# Side-Chain Preferences of a Minibinder Against a Nitrite Reductase Subunit

A leucine projects from a loop of the target, the small subunit of nitrite reductase (NADH) from Actinoplanes, offering a nonpolar surface among polar and charged neighbours. A helical minibinder of 64 residues is modelled against this site. Every structure described here, like every effect on binding, is calculated rather than measured.

Target sequence: MRPIASVHDIPLGEGRTFAVDGDMIAIFRLRDGSVRATSAVCPHKGGPLADGQIDLKQVICPLHLNAWDLRTGCSLSGQPDVAVYPVSIDDDKIMLGD

Starting binder sequence: MSLRRLLRILDMMEEAAKANISKEVRQRVLDLADDQIEENPRPEHREAWKRFKERLEAIWKEQD

Structure prediction before any mutation:
């Protein structure tokens, strides 16, 4: 796992996009302080998944209101699954896995 | 995020809600809005979510 950002770059309850090795990765900081990582590109029609609205379980992409489980990447609305990535916080750094 | 950015995102979601989406998707969006109305720490954001929910309910009542 490698450091990609400070946890302070992401407000609680929000997501941000990071470019990592040519991939666009969305990192969400959930209201309980945990982090989740997905592709930033909505699998449906390429919508801005990091702008998606979240609770502790899911993200809803604003373009067509499709939803994905943040832990598993499973579609909750009949679309293809979204890629998810191992992610953690170590000493205020967001650590991204492959 | 700023209130301005939130309002733009909610406007995008409202436009999406005008499509013929399933009742399951409708309920998921309403549940998310309720969570934001209850848990968002910013009063202006809570109010924005409340008004968004009201607009969606009106849209979907008219479609039904």
């Amino acid at each position: 796992m490698r450091p990609i950002a400070s946890v302070h770059d992401i407000p609680l309850g929000e997501g941000r996009t990071f470019a990592v090795d040519g991939d666009m990765i969305a990192i969400f900081r959930l209201r309980d302080g945990s982090v989740r990582a997905t592709s930033a590109v909505c699998p449906h029609k390429g919508g801005p998944l990091a702008d998606g609205q979240i609770d502790l379980k899911q993200v809803i992409c604003p373009l067509h209101l499709n939803a994905w489980d943040l832990r598993t990447g499973c579609s909750l609305s009949g679309q293809p699954d979204v890629a998810v990535y191992p992610v953690s916080i170590d000493d205020d750094k967001i650590m991204l896995g492959d | 995020m700023s209130l301005r950015r939130l309002l733009r995102i909610l406007d995008m979601m409202e436009e999406a809600a005008k499509a013929n989406i399933s009742k399951e998707v409708r309920q998921r969006v309403l549940d998310l809005a309720d969570d934001q109305i209850e848990e968002n720490p910013r009063p202006e954001h809570r109010e924005a979510w409340k008004r968004f929910k009201e607009r969606l309910e009106a849209i979907w009542k008219e479609q039904d």

That leucine, Leu65, initially lies against binder residues Met13 and Ala16 of helix 1 and Val29 of helix 2. Helix 1 also covers the target's Pro62, Leu63 and His64, while helix 2 crosses its Gln53, Ile54 and Ile60. Each variant makes one substitution in the incumbent, the best design so far, and is compared with it.

## Helix 3, helix 1 and the connecting loops

The first variant, E57L, replaces a helix 3 glutamate that has no lasting contact with the target. Predicted affinity is essentially unchanged, and the starting design remains the incumbent. The leucine also stays clear of the target, which probably explains why trading a charge for a hydrocarbon matters so little.

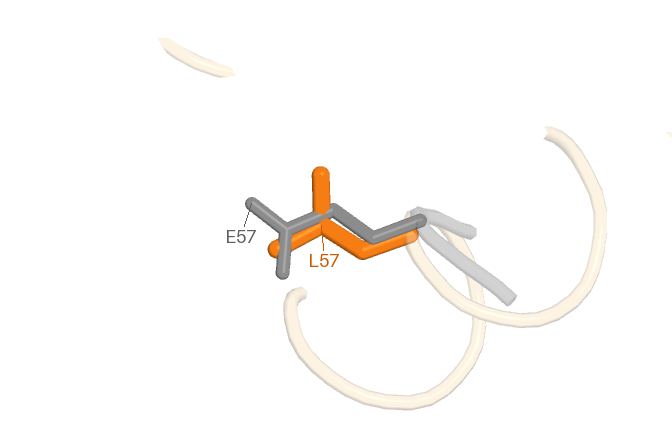
E57L, with the old side chain in gray and the new one in orange; target residues, blue in other close-ups, are too distant to be drawn. In every panel, a dashed line is a polar contact in that particular model; some don't hold up in repeat predictions, and the text doesn't count them.

In helix 1, I9T puts threonine in place of an isoleucine that rests against the target's Asp51. Predicted affinity falls, so Ile9 stays. The model cannot place this variant with confidence, leaving its contacts unknown. Threonine keeps the branched shape but is shorter and more polar, and it may supply too little packing surface.

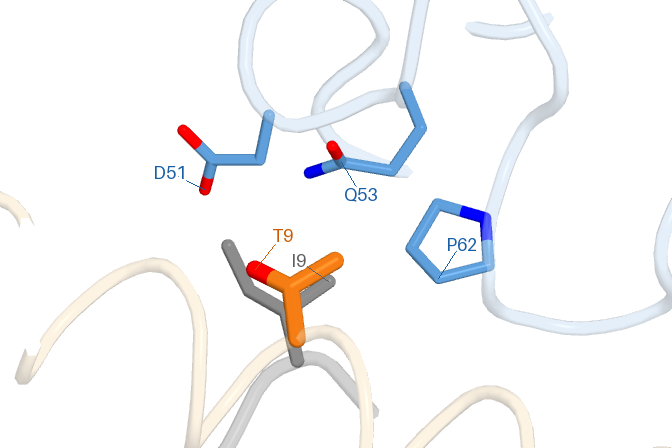
I9T beside target residues Asp51, Gln53 and Pro62.

Binder Ile21, in the loop after helix 1, only grazes the target's Leu65, and I21K exchanges it for lysine. The result is a predicted gain, and the variant becomes the incumbent. Lys21 finds no steady partner, but the binder's Val25 now meets Leu65, while its Leu32 loses touch with target Ile54. A charged side chain may suit this loop's likely exposure to water and let helix 2 settle differently.

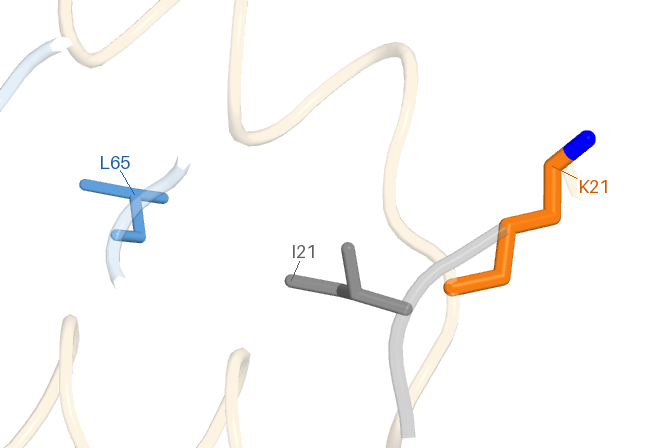
I21K with Leu65 of the target.

N40S shortens an asparagine in the loop after helix 2 that brushes the target's Arg31. The predicted effect is neutral, and the substitution is not kept. Ser40 makes no persistent contact. Elsewhere, binder Met12 reaches target Pro48, and binder Arg28 loses its hydrogen bond to the backbone of target Leu76, changes that may offset each other.

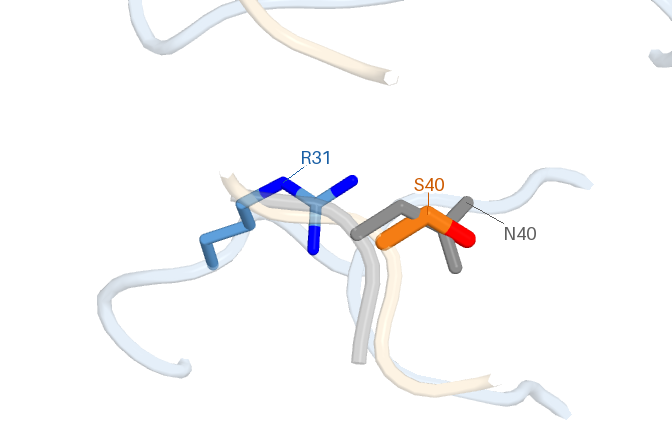
N40S near the target's Arg31.

## The face of helix 2

Gln36 of helix 2 lightly touches the target's Arg31 and Gln53, and Q36F replaces its amide with an aromatic ring. Predicted affinity falls sharply, and the incumbent stands. No reliable bound arrangement emerges. Plausibly, a bulky ring with no hydrogen-bonding group is a poor match for these polar neighbours.

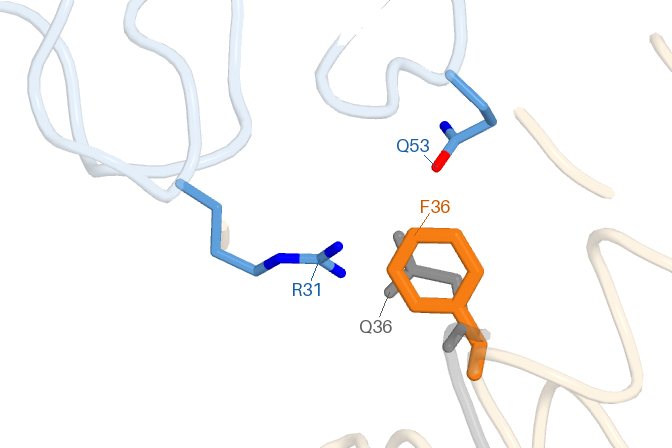
Q36F with target residues Arg31 and Gln53.

V29R introduces arginine where the binder's valine sits against target Leu65. By the model, this variant is far less likely to bind, and Val29 is retained. Its position on the target is uncertain, but the likely difficulty is that a long, charged side chain needs space and water, neither of which a close nonpolar contact provides.

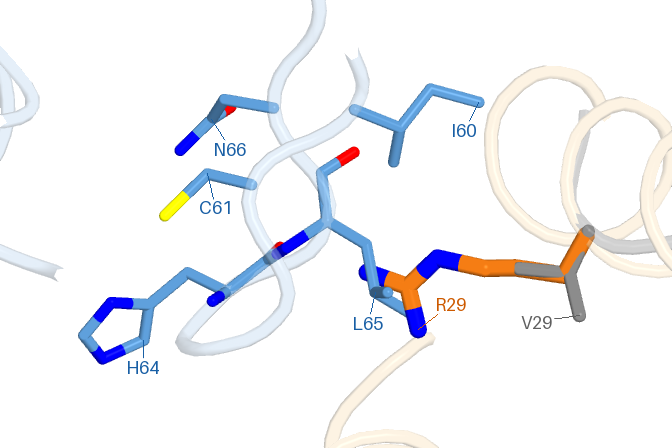
V29R laid onto the earlier design's pose, with target residues Ile60, Cys61, His64, Leu65 and Asn66.

In the incumbent, the neighbouring Arg28 lies along the target's Ile60 and Ala67 and hydrogen-bonds to the backbone of its Leu65 and Leu76. Replacing it with valine, R28V, is predicted to weaken binding and is not carried forward. The calculation settles on no trustworthy complex. Arginine offers both a long aliphatic stem and a tip that donates hydrogen bonds, and valine presumably fails to replace that combination.

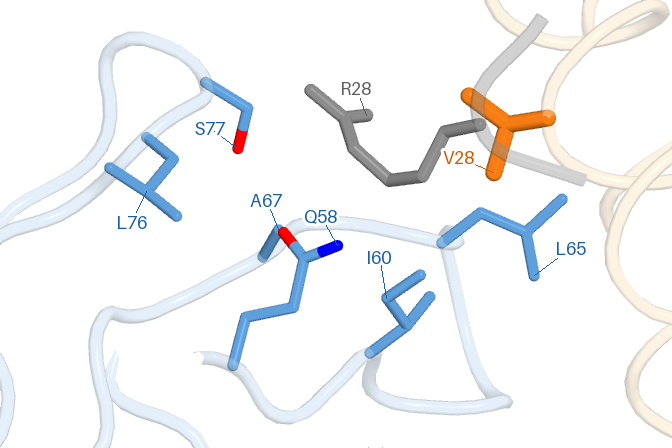
R28V among target residues Gln58, Ile60, Leu65, Ala67, Leu76 and Ser77.

Near the start of helix 2, Val25 contacts the target's Leu65, and V25T swaps one of its methyl groups for a hydroxyl. A large predicted gain makes this variant the incumbent. Thr25 keeps the contact with Leu65, binder Ile9 now meets target Gln53, and binder Leu32 recovers target Ile54. Threonine may preserve valine's fit while presenting a polar group to water, although the contacts do not fully explain so large an effect.

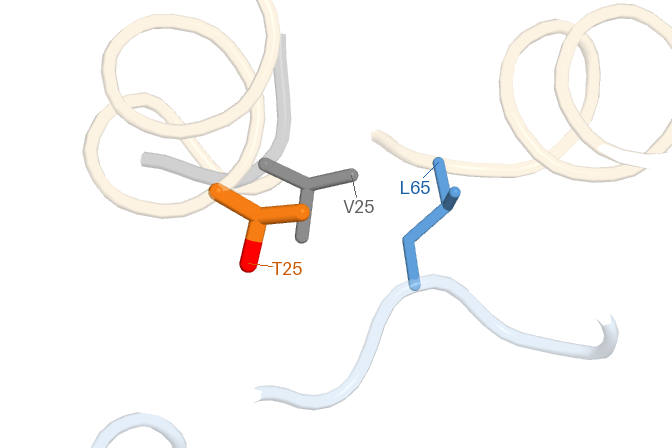
V25T next to the target's Leu65.

## Helix 2 and the loop beyond it

P41Q replaces a binder loop proline that is in marginal contact with the target's Arg31. Predicted affinity holds about level, so the incumbent is unchanged. Gln41 has no stable contact with the target, suggesting that neither the proline's rigidity nor its slight touch contributes much.

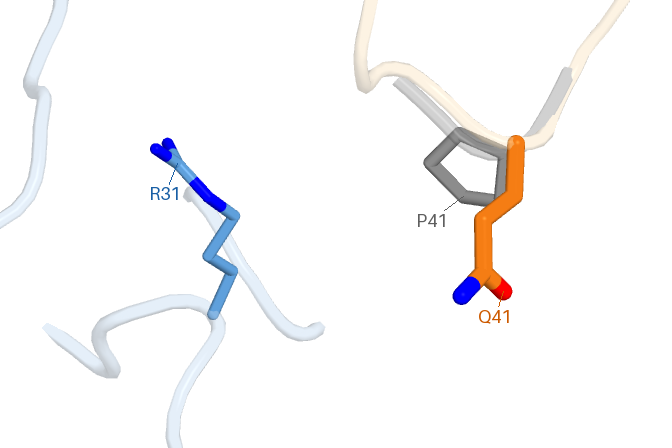
P41Q with target Arg31.

T25N changes the binder's recently introduced threonine, which rests on target Leu65, to asparagine. The predicted effect is negative, and Thr25 is kept. Asn25 only skims the target's Leu65, Asn66 and Ser77. Polarity alone therefore seems insufficient: valine and threonine both branch at the beta carbon and both fit against the leucine, but only threonine combines that shape with a polar group.

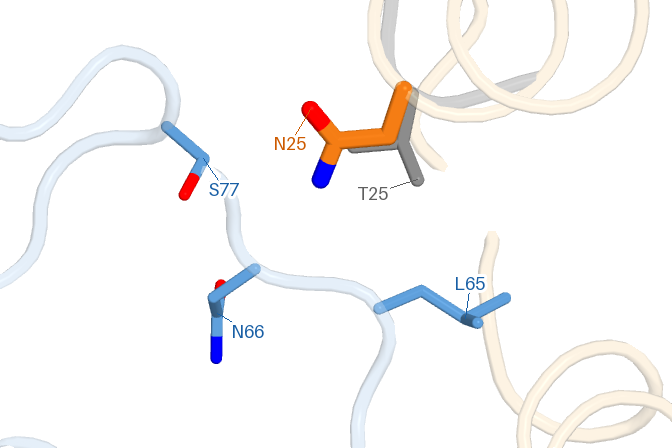
T25N beside target residues Leu65, Asn66 and Ser77.

Leu32, midway along helix 2, spans the target's Gln53, Ile54 and Ile60, and L32V shortens it by one carbon. This brings a predicted loss, and the leucine stays. Val32 still meets Gln53 and Ile60 but no longer Ile54. Binder Ile9 also parts from Gln53, and binder Arg28 from Ile60, so leucine's reach appears to help seat both helices.

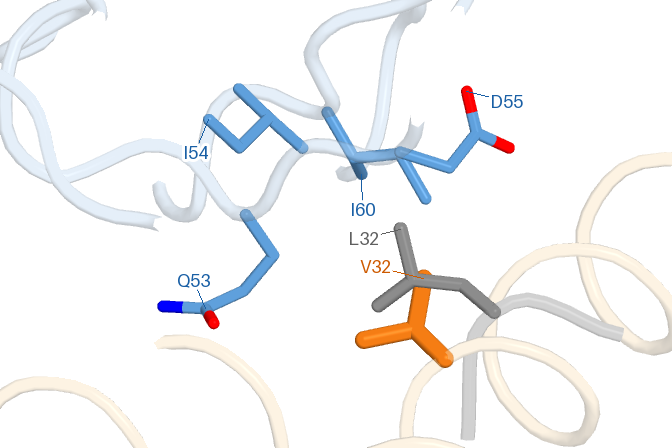
L32V with target residues Gln53, Ile54, Asp55 and Ile60.

N40H places histidine at the binder loop position where asparagine makes glancing contact with target Arg31. The model rates the variant less likely to bind, and it is set aside. His40 touches Arg31 just as faintly, so the contacts offer no explanation. Since serine was tolerated in an earlier incumbent, the ring's bulk may be the difficulty.

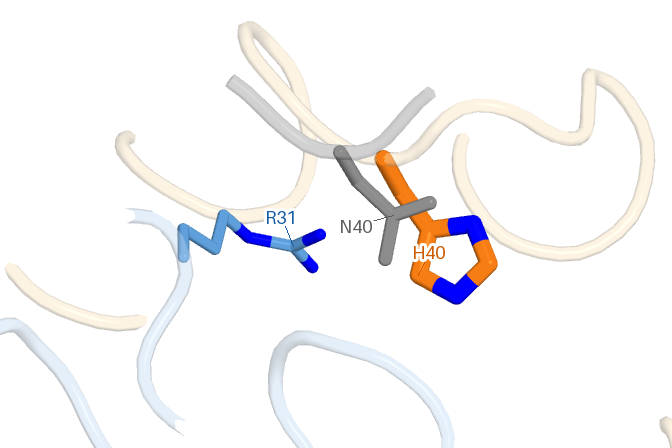
N40H near Arg31 of the target.

At the end of helix 2, Glu39 scarcely reaches the same arginine, and E39Y converts it to tyrosine. Predicted affinity rises, and the variant takes over as incumbent. Tyr39 lies against Arg31, and binder Asp35 gains a contact with target Asp55. An aromatic ring can offer arginine a broad packing surface, which may be worth more than a loosely engaged opposite charge.

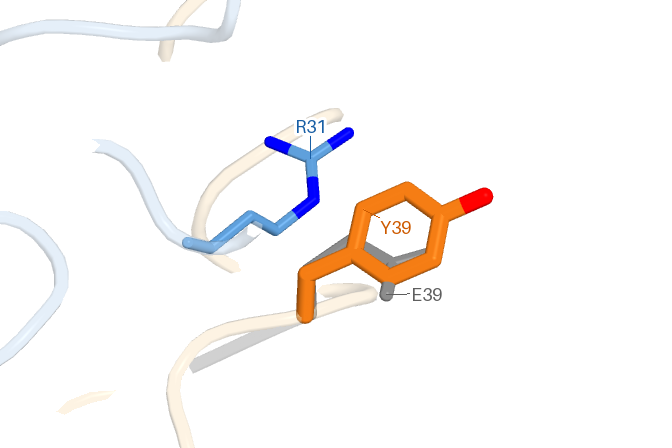
E39Y alongside the target's Arg31.

## The rim around Leu65, and helix 3

A17V enlarges a helix 1 alanine that just touches the target's Leu65. The substitution is predicted to weaken binding, and Ala17 remains. Val17 does pack against the leucine, so added contact is no guarantee of improvement. The branched side chain may crowd its neighbours, and valine is also less favourable than alanine in a helix.

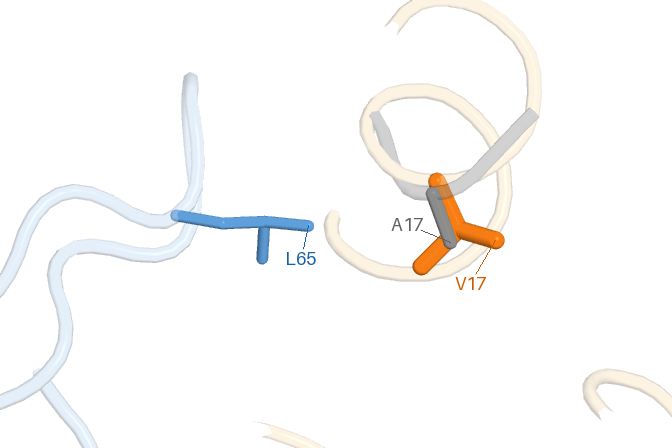
A17V with target Leu65.

K21I restores the original isoleucine in place of the binder's loop lysine, which has no regular contact with the target. Predicted affinity falls, so Lys21 is retained. Ile21 again grazes target Leu65, and binder Arg28 loses its contact with target Ala67. The preference for lysine thus holds in both backgrounds, probably through an indirect effect on the loop or helix 2.

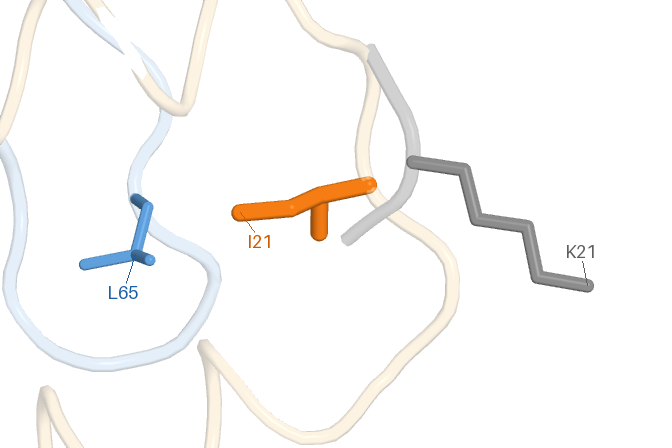
K21I beside Leu65 of the target.

E62A removes the charge from a helix 3 glutamate that does not steadily engage the target. There is no appreciable predicted gain or loss, and the incumbent stays. Ala62 is likewise unengaged, as expected for a position outside the interface.

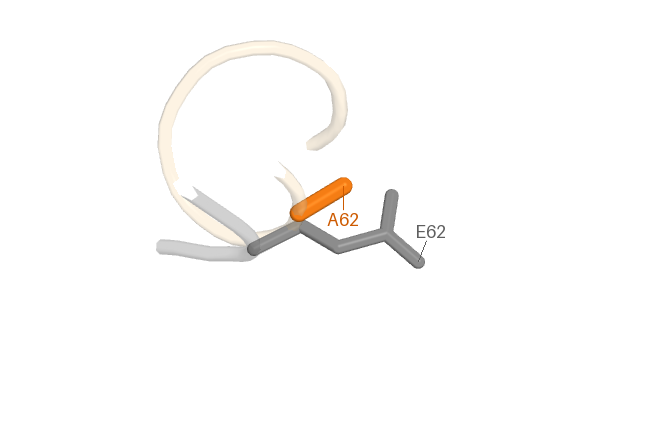
E62A, with no target residue near enough to be drawn.

## The interface as a whole

The best design overall is I21K+V25T+E39Y. It is far more likely to bind than the starting design, by the model, and its interface is predicted with confidence.

Final binder sequence: MSLRRLLRILDMMEEAAKANKSKETRQRVLDLADDQIEYNPRPEHREAWKRFKERLEAIWKEQD

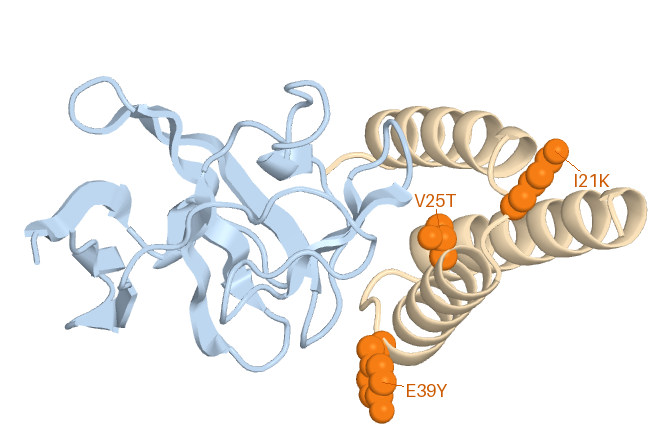
The final complex, with the target in pale blue, the binder in pale orange and the side chains of I21K+V25T+E39Y as orange spheres.

The predictions favor a binder that covers the target's loop from Pro62 to Leu65 with nonpolar side chains, here Met12, Met13, Ala16 and Val29, bordered by a compact threonine at position 25. Binder Ile9, Leu32 and Trp49 gather around target Gln53, with Leu32 also reaching Ile54 and Ile60. The binder's long Arg28 lies across target Gln58, Ile60 and Ala67 and hydrogen-bonds to the Leu76 backbone.

Around this centre, binder Met1 hydrogen-bonds through its backbone to target Glu14, binder Arg5 forms a salt bridge with target Asp51, and binder Gln36 hydrogen-bonds to the backbone of target Ile54. The target's Arg31 receives both a salt bridge from Asp35 and aromatic packing from Tyr39. Several of these binder residues, including Arg5, Asp35 and the methionines, are never varied, so their roles rest on modelled contacts alone.

The predictions argue against shortening binder positions 9, 28 and 32, and against valine at 17, asparagine at 25, arginine at 29, phenylalanine at 36 or histidine at 40. They favor lysine over isoleucine at 21, an aromatic partner for the target's Arg31 at 39, and side chains that fit closely around its Leu65 without added bulk.